# Design review: a minibinder for Microbacterium uridine kinase

The target is uridine kinase from Microbacterium, possibly just one domain of it. Nothing here has been assayed: every structure and every effect on binding is a model's prediction.

Target sequence: MRDTSATAVFDALVADITQHYGRGRILVAIEGPSAEATARFADDLAGAIRAQGRSANRASAHGDAYRPDEDDTALRATLAEFRKEDGDGYLLVDGRFLLSPRLRGAWHFRVWLEGDVPLSPESYAEQVKYVRDEAPRGQADAIYDVTTPDGPKRIWSDSC

Starting binder, 77 residues: PPSEEELRALVRRAMADGGAFELDDEEARAVRPEVRREALKAVRRFPDITLDELYGVARKFVEIALDEFRRRRAARR

Predicted complex (target, then binder):
């Protein structure tokens, strides 16, 4: 039996995405510092998209350190290959540093995940540096607290 | 968890150990309190943190705090 609260959250997110991106090859970033929690969110979103009869593909791009001066050639190739295929569909990429200046323009829709998630001390310190340097949260179209993976909570940013 | 004396010594080591940057006296005075605060937050966040892990975190925060201090100093012109 599906959790009705979680189902409603992902159904609402699908509606937000498809409102402006209902056709074509749509690239969605799902960024969070915990590989497990972020992949879980992306899998649940993919399931919600597929439940509406739409195509959803998955990829991952996690790294241990933020390297602002380096291109992610493998990720860029993956995105380019997806864009070249025919037909409507979504590619959901879970990862870190996806909303960095070099990458933030590649996505049609950007999700930021936060909350009390499992991290190593080193990964925590990298997250603090990245957030202070690049303010990636402000680049997101949707923000979720995933402290409780079974019940992500939408965060509505202040406009001021 | 480290004692207050152990934390002070660890922060001093993280600031003094070599690498890419040497801090002048002004930078050290500005950076040390911030590094200590962040190291304490890390201890609270990670109760089982080892001294080696905490040292690595402190080194990262020296870098963060120094970069921010230098940017703010440059922007005051």
């Amino acid at each position: 039996m599906r959790d009705t609260s979680a189902t409603a959250v992902f159904d609402a997110l699908v509606a937000d995405i498809t409102q402006h991106y209902g056709r074509g090859r749509i690239l969605v970033a799902i960024e969070g510092p915990s590989a497990e929690a972020t992949a879980r969110f992306a899998d649940d979103l993919a399931g919600a998209i597929r439940a509406q009869g739409r195509s959803a593909n998955r990829a991952s791009a996690h790294g241990d350190a933020y390297r602002p001066d380096e291109d992610d050639t493998a990720l860029r190739a993956t995105l380019a290959e997806f864009r070249k295929e025919d037909g409507d569909g979504y590619l959901l990429v879970d990862g870190r540093f996806l909303l960095s200046p070099r990458l933030r323009g590649a996505w049609h829709f950007r999700v930021w995940l936060e909350g009390d998630v499992p991290l190593s001390p080193e990964s925590y310190a990298e997250q603090v540096k990245y957030v202070r340097d690049e303010a990636p949260r402000g680049q997101a179209d949707a923000i979720y607290d995933v402290t409780t993976p079974d019940g992500p909570k939408r965060i509505w940013s202040d406009s001021c | 968890p480290p004692s207050e004396e152990e934390l002070r010594a660890l922060v001093r080591r993280a600031m003094a150990d070599g690498g890419a940057f040497e801090l002048d006296d002004e930078e050290a005075r500005a950076v040390r309190p911030e590094v200590r605060r962040e190291a304490l937050k890390a201890v609270r966040r990670f109760p089982d943190i080892t001294l080696d892990e905490l040292y690595g975190v402190a080194r990262k925060f020296v870098e963060i705090a120094l970069d921010e201090f230098r940017r703010r100093r440059a922007a005051r012109r």

The site on the target is a loop, D116 to S120, and the helical stretch that follows, P121 to D133. The binder meets it with its second and third helices and the loop between them. Each variant is built on the incumbent, the best design so far, and compared with it. All mutations are in the binder.

## E22R and D24T

Applied to the starting binder, E22R and D24T are predicted to be detrimental to binding. Both loop positions lose a negative charge, but neither holds a steady contact with the target before or after, so the contacts do not explain the loss.

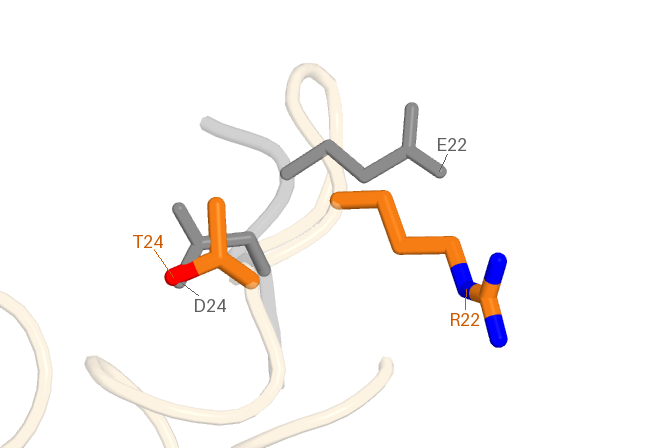
E22R and D24T, with the old binder laid onto the new pose, old side chains gray and new ones orange; target residues, blue in close-ups, are too distant to appear. Here and below, any dashes link polar atoms that lie close in one sampled model; the description keeps to bonds found in a majority of the models.

## F46W and R71M

With F46W and R71M introduced, predicted affinity falls. In the incumbent, loop residue F46 lies against the target's L119, S120, P121 and Y124, while R71 in the third helix only grazes the target's D133. The variant cannot be placed reliably. Tryptophan may fit poorly where phenylalanine sits, though the lost charge at 71 could also contribute.

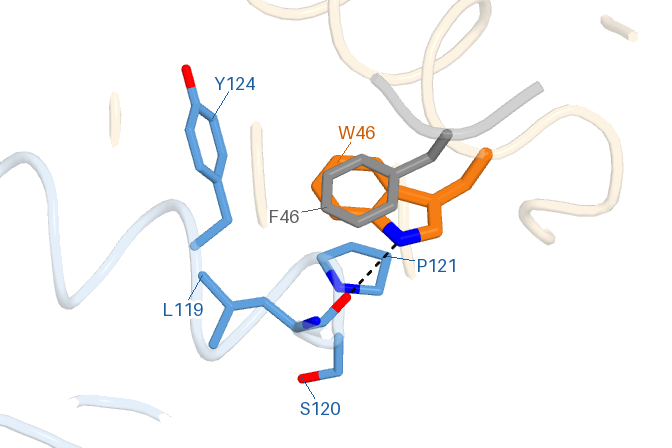
F46W beside the target's L119, S120, P121 and Y124.

## K60R and E63A

In terms of predicted binding, K60R with E63A is a step backward. Binder K60, in the third helix, rests on the target's A125 and forms a salt bridge with its E126; E63 has no steady partner. Arginine keeps the charge, yet the pose becomes uncertain, and the old contacts do not settle which mutation is responsible.

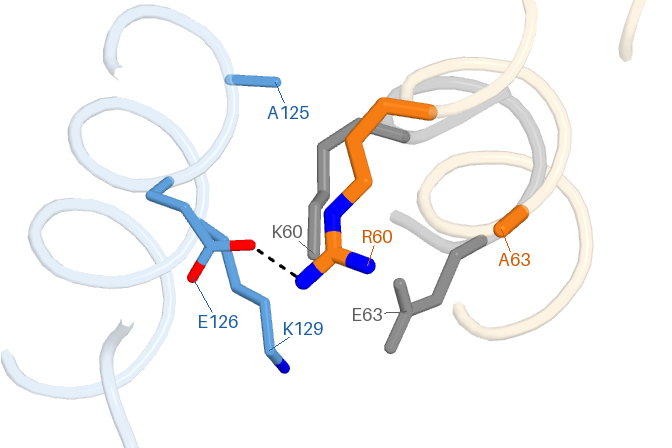
K60R and E63A with the target's A125, E126 and K129.

## I49M and E53D

For I49M with E53D, modelled binding worsens sharply. Loop residue I49 and third-helix residue E53 both lean on the target's P121. Methionine is more flexible than isoleucine and aspartate shorter than glutamate, so either might loosen the fit around the proline. No dependable pose emerges to confirm this.

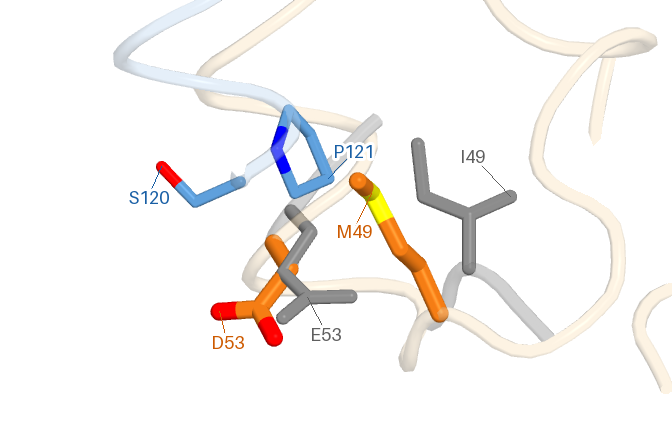
I49M and E53D laid onto the incumbent's pose, near the target's S120 and P121.

## V31A and K60I

As a result of V31A and K60I, the binder gains predicted affinity, and this variant becomes the incumbent. I60 gives up the salt bridge to the target's E126, keeps A125 and adds packing against K129. Nonpolar contact with alanine and the carbon stem of lysine may be worth more than an exposed ion pair. Position 31, in the second helix, has no steady target contact, but its share cannot be separated. Binder D67 also comes close to the like-charged D133 of the target.

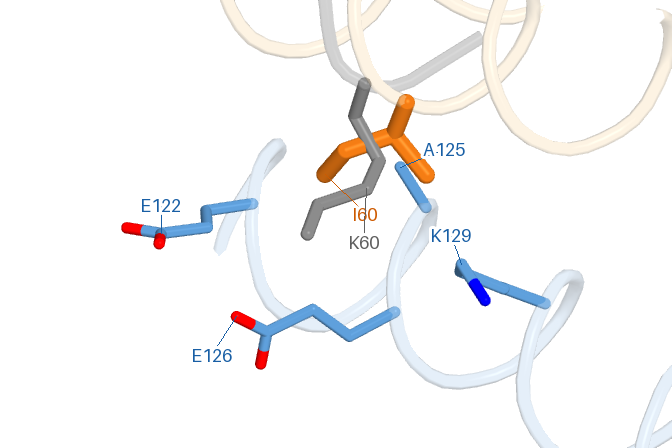
K60I with the target's E122, A125, E126 and K129.

## F46P and E68Q

The predicted outcome for F46P and E68Q is a large loss. Proline removes the aromatic ring spanning the target's L119, S120, P121 and Y124, and constrains the binder's loop. Glutamine removes the charge with which E68, in the third helix, pairs with the target's R132. Either could explain why no reliable complex is found.

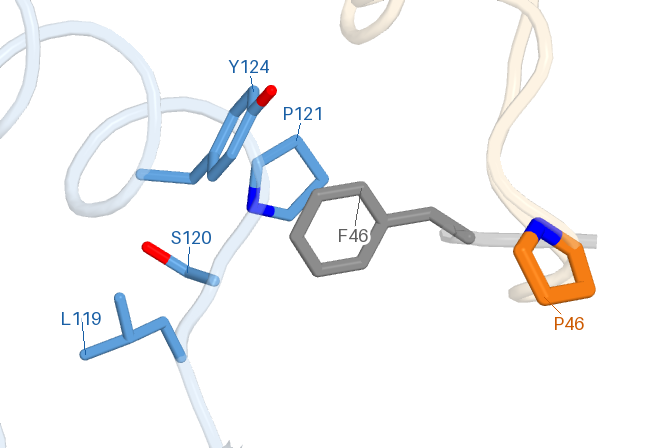
F46P laid onto the incumbent's pose, with the target's L119, S120, P121 and Y124.

## I49V and E63Q

Applied to the incumbent, I49V and E63Q are expected to be strongly detrimental to binding. Valine shortens a side chain that touches the target's P121, and glutamine neutralizes E63, which now lies against the target's K129. Both changes are conservative, but the placement becomes doubtful, suggesting that reach at 49, charge at 63 or both matter.

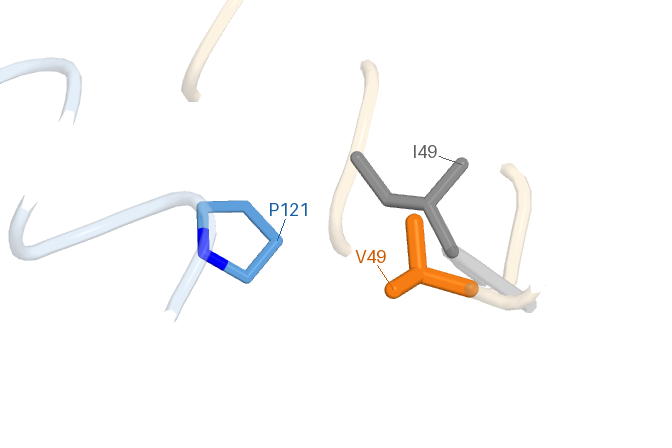
I49V next to the target's P121.

## F21S and V57S

With F21S and V57S introduced, computed affinity rises, and both are carried forward. V57, in the third helix, sits against the target's P121 and A125; serine instead makes a hydrogen bond to the backbone of P121. A small hydroxyl side chain plausibly suits this close approach to the target's main chain. Loop position 21 makes no lasting target contact in either form, though an indirect contribution remains possible.

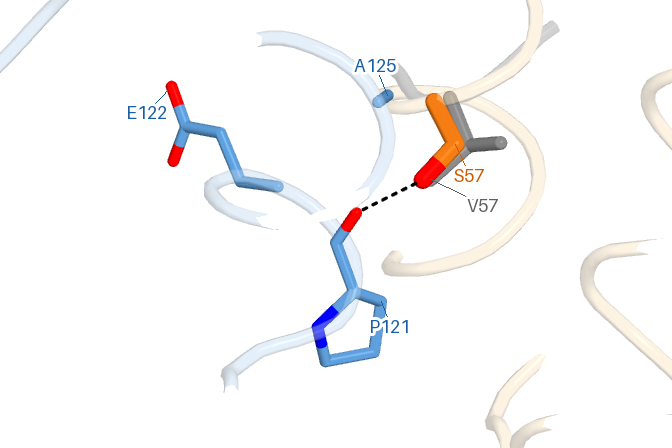
V57S with the target's P121, E122 and A125.

## I64V and R72A

In terms of predicted binding, I64V with R72A is an improvement and becomes the incumbent. Both lie in the third helix. I64 touches the target's V128, K129 and R132, whereas V64 keeps only K129 and R132. The smaller residue may let the helices settle together more comfortably. Position 72 has no steady partner, but removing a positive charge could also help against this partly basic site.

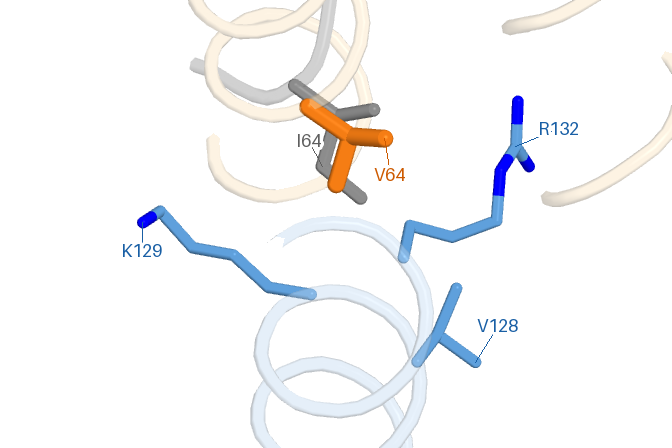
I64V with the target's V128, K129 and R132.

## E63Q and R71I

For E63Q with R71I, predicted binding worsens greatly. Q63 still lies against the target's K129, though without a complementary charge. R71 by now forms a salt bridge with the target's D133, and isoleucine loses that contact altogether. Weaker electrostatic pairing is a likely cause. Both variants containing E63Q fare badly, but neither isolates it.

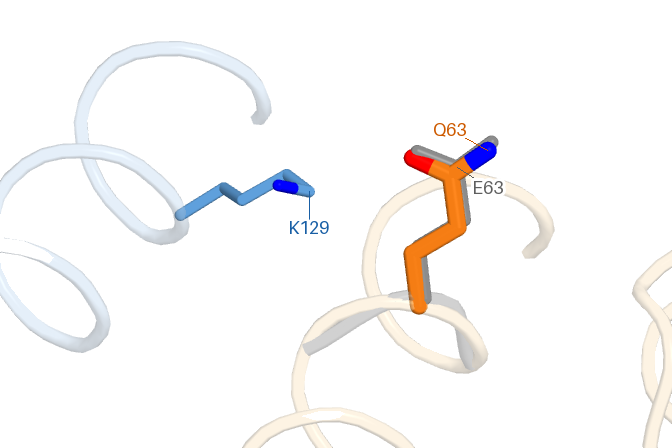
E63Q beside the target's K129.

## F61M and E68R

As a result of F61M and E68R, much predicted affinity is lost. F61, in the third helix, covers the target's A125 and V128, and methionine lacks its rigid, flat surface. E68R puts a positive charge where the target's R132 had an acidic partner. Poorer packing and repulsion are both plausible, but the pose is too uncertain to distinguish them.

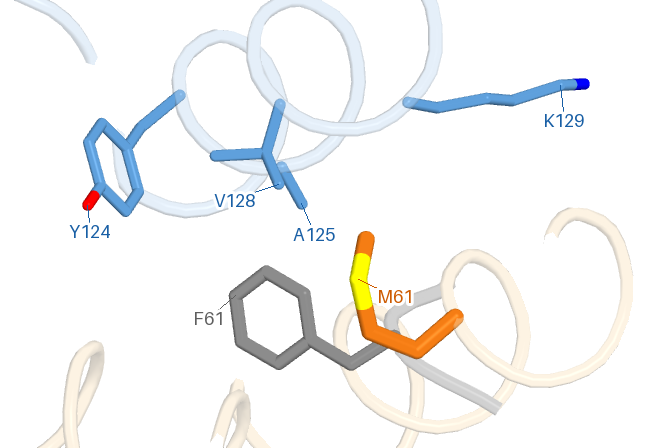
F61M with the target's Y124, A125, V128 and K129.

## E53L and F61L

The computed outcome for E53L and F61L is a heavy loss, with no trustworthy pose. Leucines replace the glutamate touching the target's P121 and the ring over its A125 and V128. Both new side chains are hydrophobic, so nonpolar character alone appears insufficient; shape probably matters too.

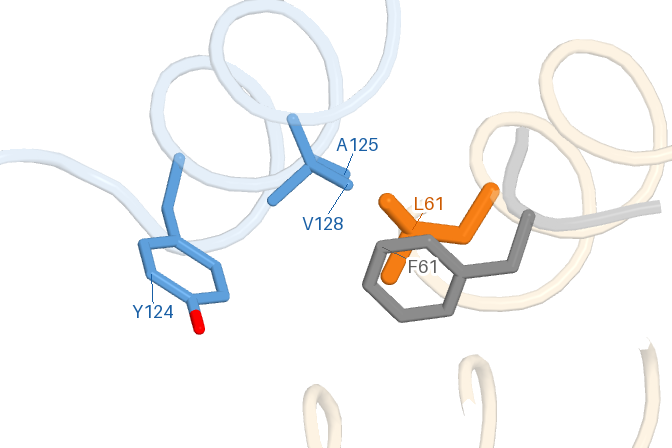
F61L laid onto the incumbent's pose, with the target's Y124, A125 and V128.

## R45V and F46I

Applied to the incumbent, R45V and F46I are predicted to harm binding severely. R45, in the second helix, makes a salt bridge with the target's D116 and a hydrogen bond to the V117 backbone. Valine can do neither, and isoleucine replaces the neighboring aromatic ring. The binding mode becomes unclear, probably because the hold on the target's loop weakens.

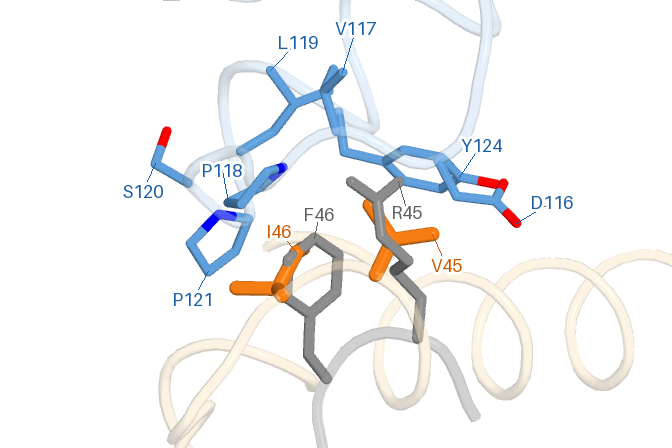
R45V and F46I along the target's D116 to P121 and Y124.

## I60R and F61Y

With I60R and F61Y introduced, modelled affinity falls steeply, and the binder's position is unresolved. I60 touches the target's A125, E126 and K129; arginine might pair with E126 but would also bring positive charge near K129. Tyrosine adds a hydroxyl to the ring facing the target's nonpolar A125 and V128, where it may lack room or a partner.

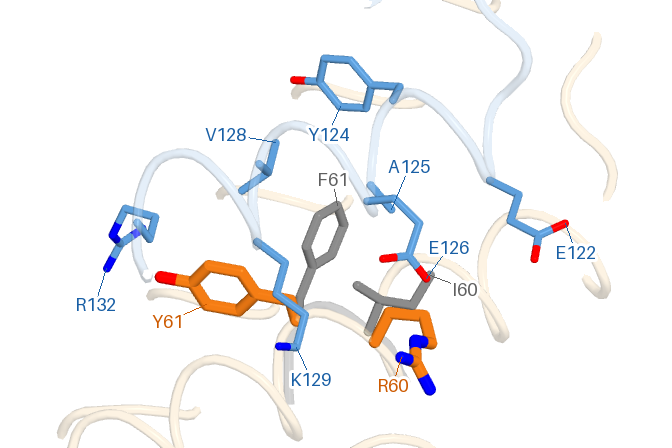
I60R and F61Y laid onto the incumbent's pose, with target residues including A125, E126, V128 and K129.

## V64D and D67K

In terms of predicted binding, V64D with D67K is a long step backward. Aspartate replaces a nonpolar contact with the target's K129 and R132. Lysine at 67, in the third helix, could relieve repulsion from the target's D133, but it forfeits D67's salt bridge to K129. Those costs may dominate, although no reliable pose is available to check.

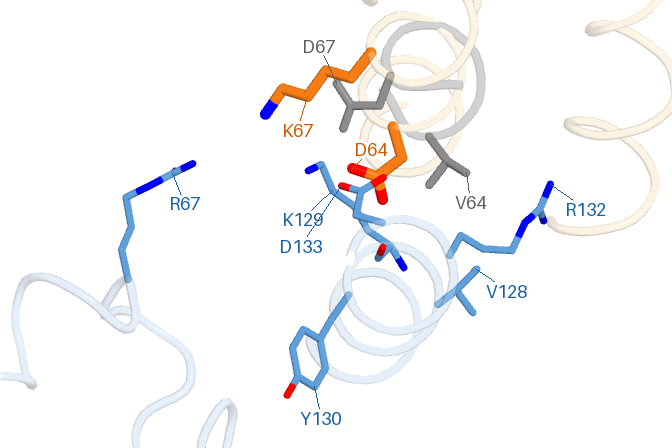
V64D and D67K laid onto the incumbent's pose, with target residues including V128, K129, R132 and D133.

## E38M and E53W

For E38M with E53W, computed binding worsens considerably. E38, in the second helix, loses its salt bridge to the target's R132, and methionine finds no steady replacement. W53 touches the target's E122 in place of P121. The lost ion pair, the shifted packing or both may be responsible.

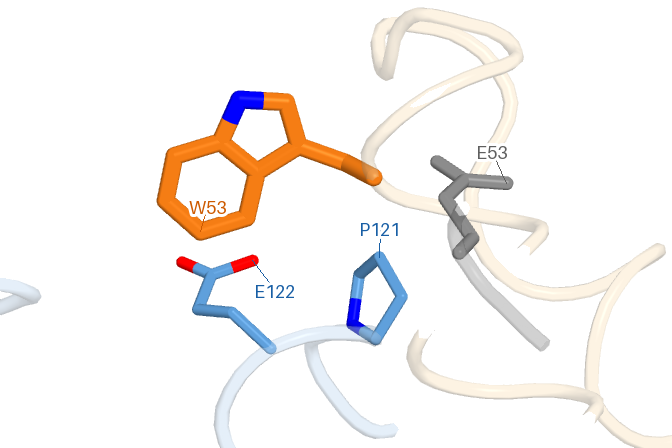
E53W with the target's P121 and E122.

## The final design

The best design is the variant that adds I64V and R72A, and it also carries F21S, V31A, V57S and K60I. It is predicted to bind far better than the starting binder, with a confidently modelled interface.

Final sequence: PPSEEELRALVRRAMADGGASELDDEEARAARPEVRREALKAVRRFPDITLDELYGSARIFVEVALDEFRRARAARR

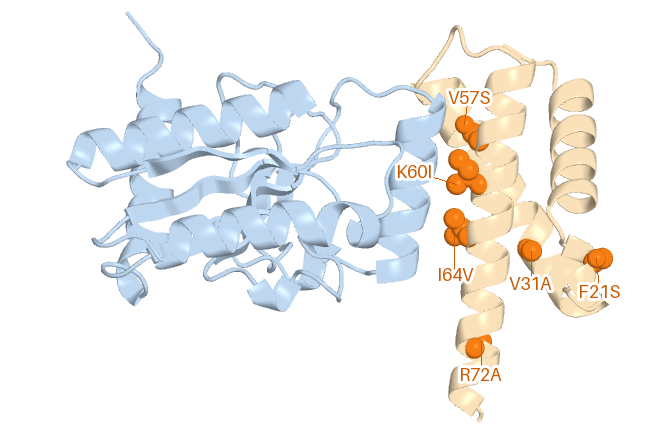
The final complex, target pale blue and binder pale orange, with side chains that differ from the start as orange spheres.

## What this target wants

Because mutations come in pairs, preferences at single positions are inferences. At the target's loop and the start of its helix, the predictions favor binder R45 for D116 and the V117 backbone, and F46 across L119, S120, P121 and Y124. Binder A42 also touches Y124. Around the target's P121, they favor I49 and E53 for packing and S57 for a backbone hydrogen bond.

Along the target's helix, they favor nonpolar side chains of particular shapes: I60 against A125, E126 and K129, F61 over A125 and V128, and a compact V64 against K129 and R132. Complementary charges surround this core, with binder E38 and E68 pairing with R132, E63 and D67 beside K129, and R71 pairing with D133.

The predictions argue against replacing F46 or F61, even with other aromatic or hydrophobic residues, and against changing the side chains at 49 and 53. They also disfavor arginine at 60, aspartate at 64, and removing or reversing the surrounding charges.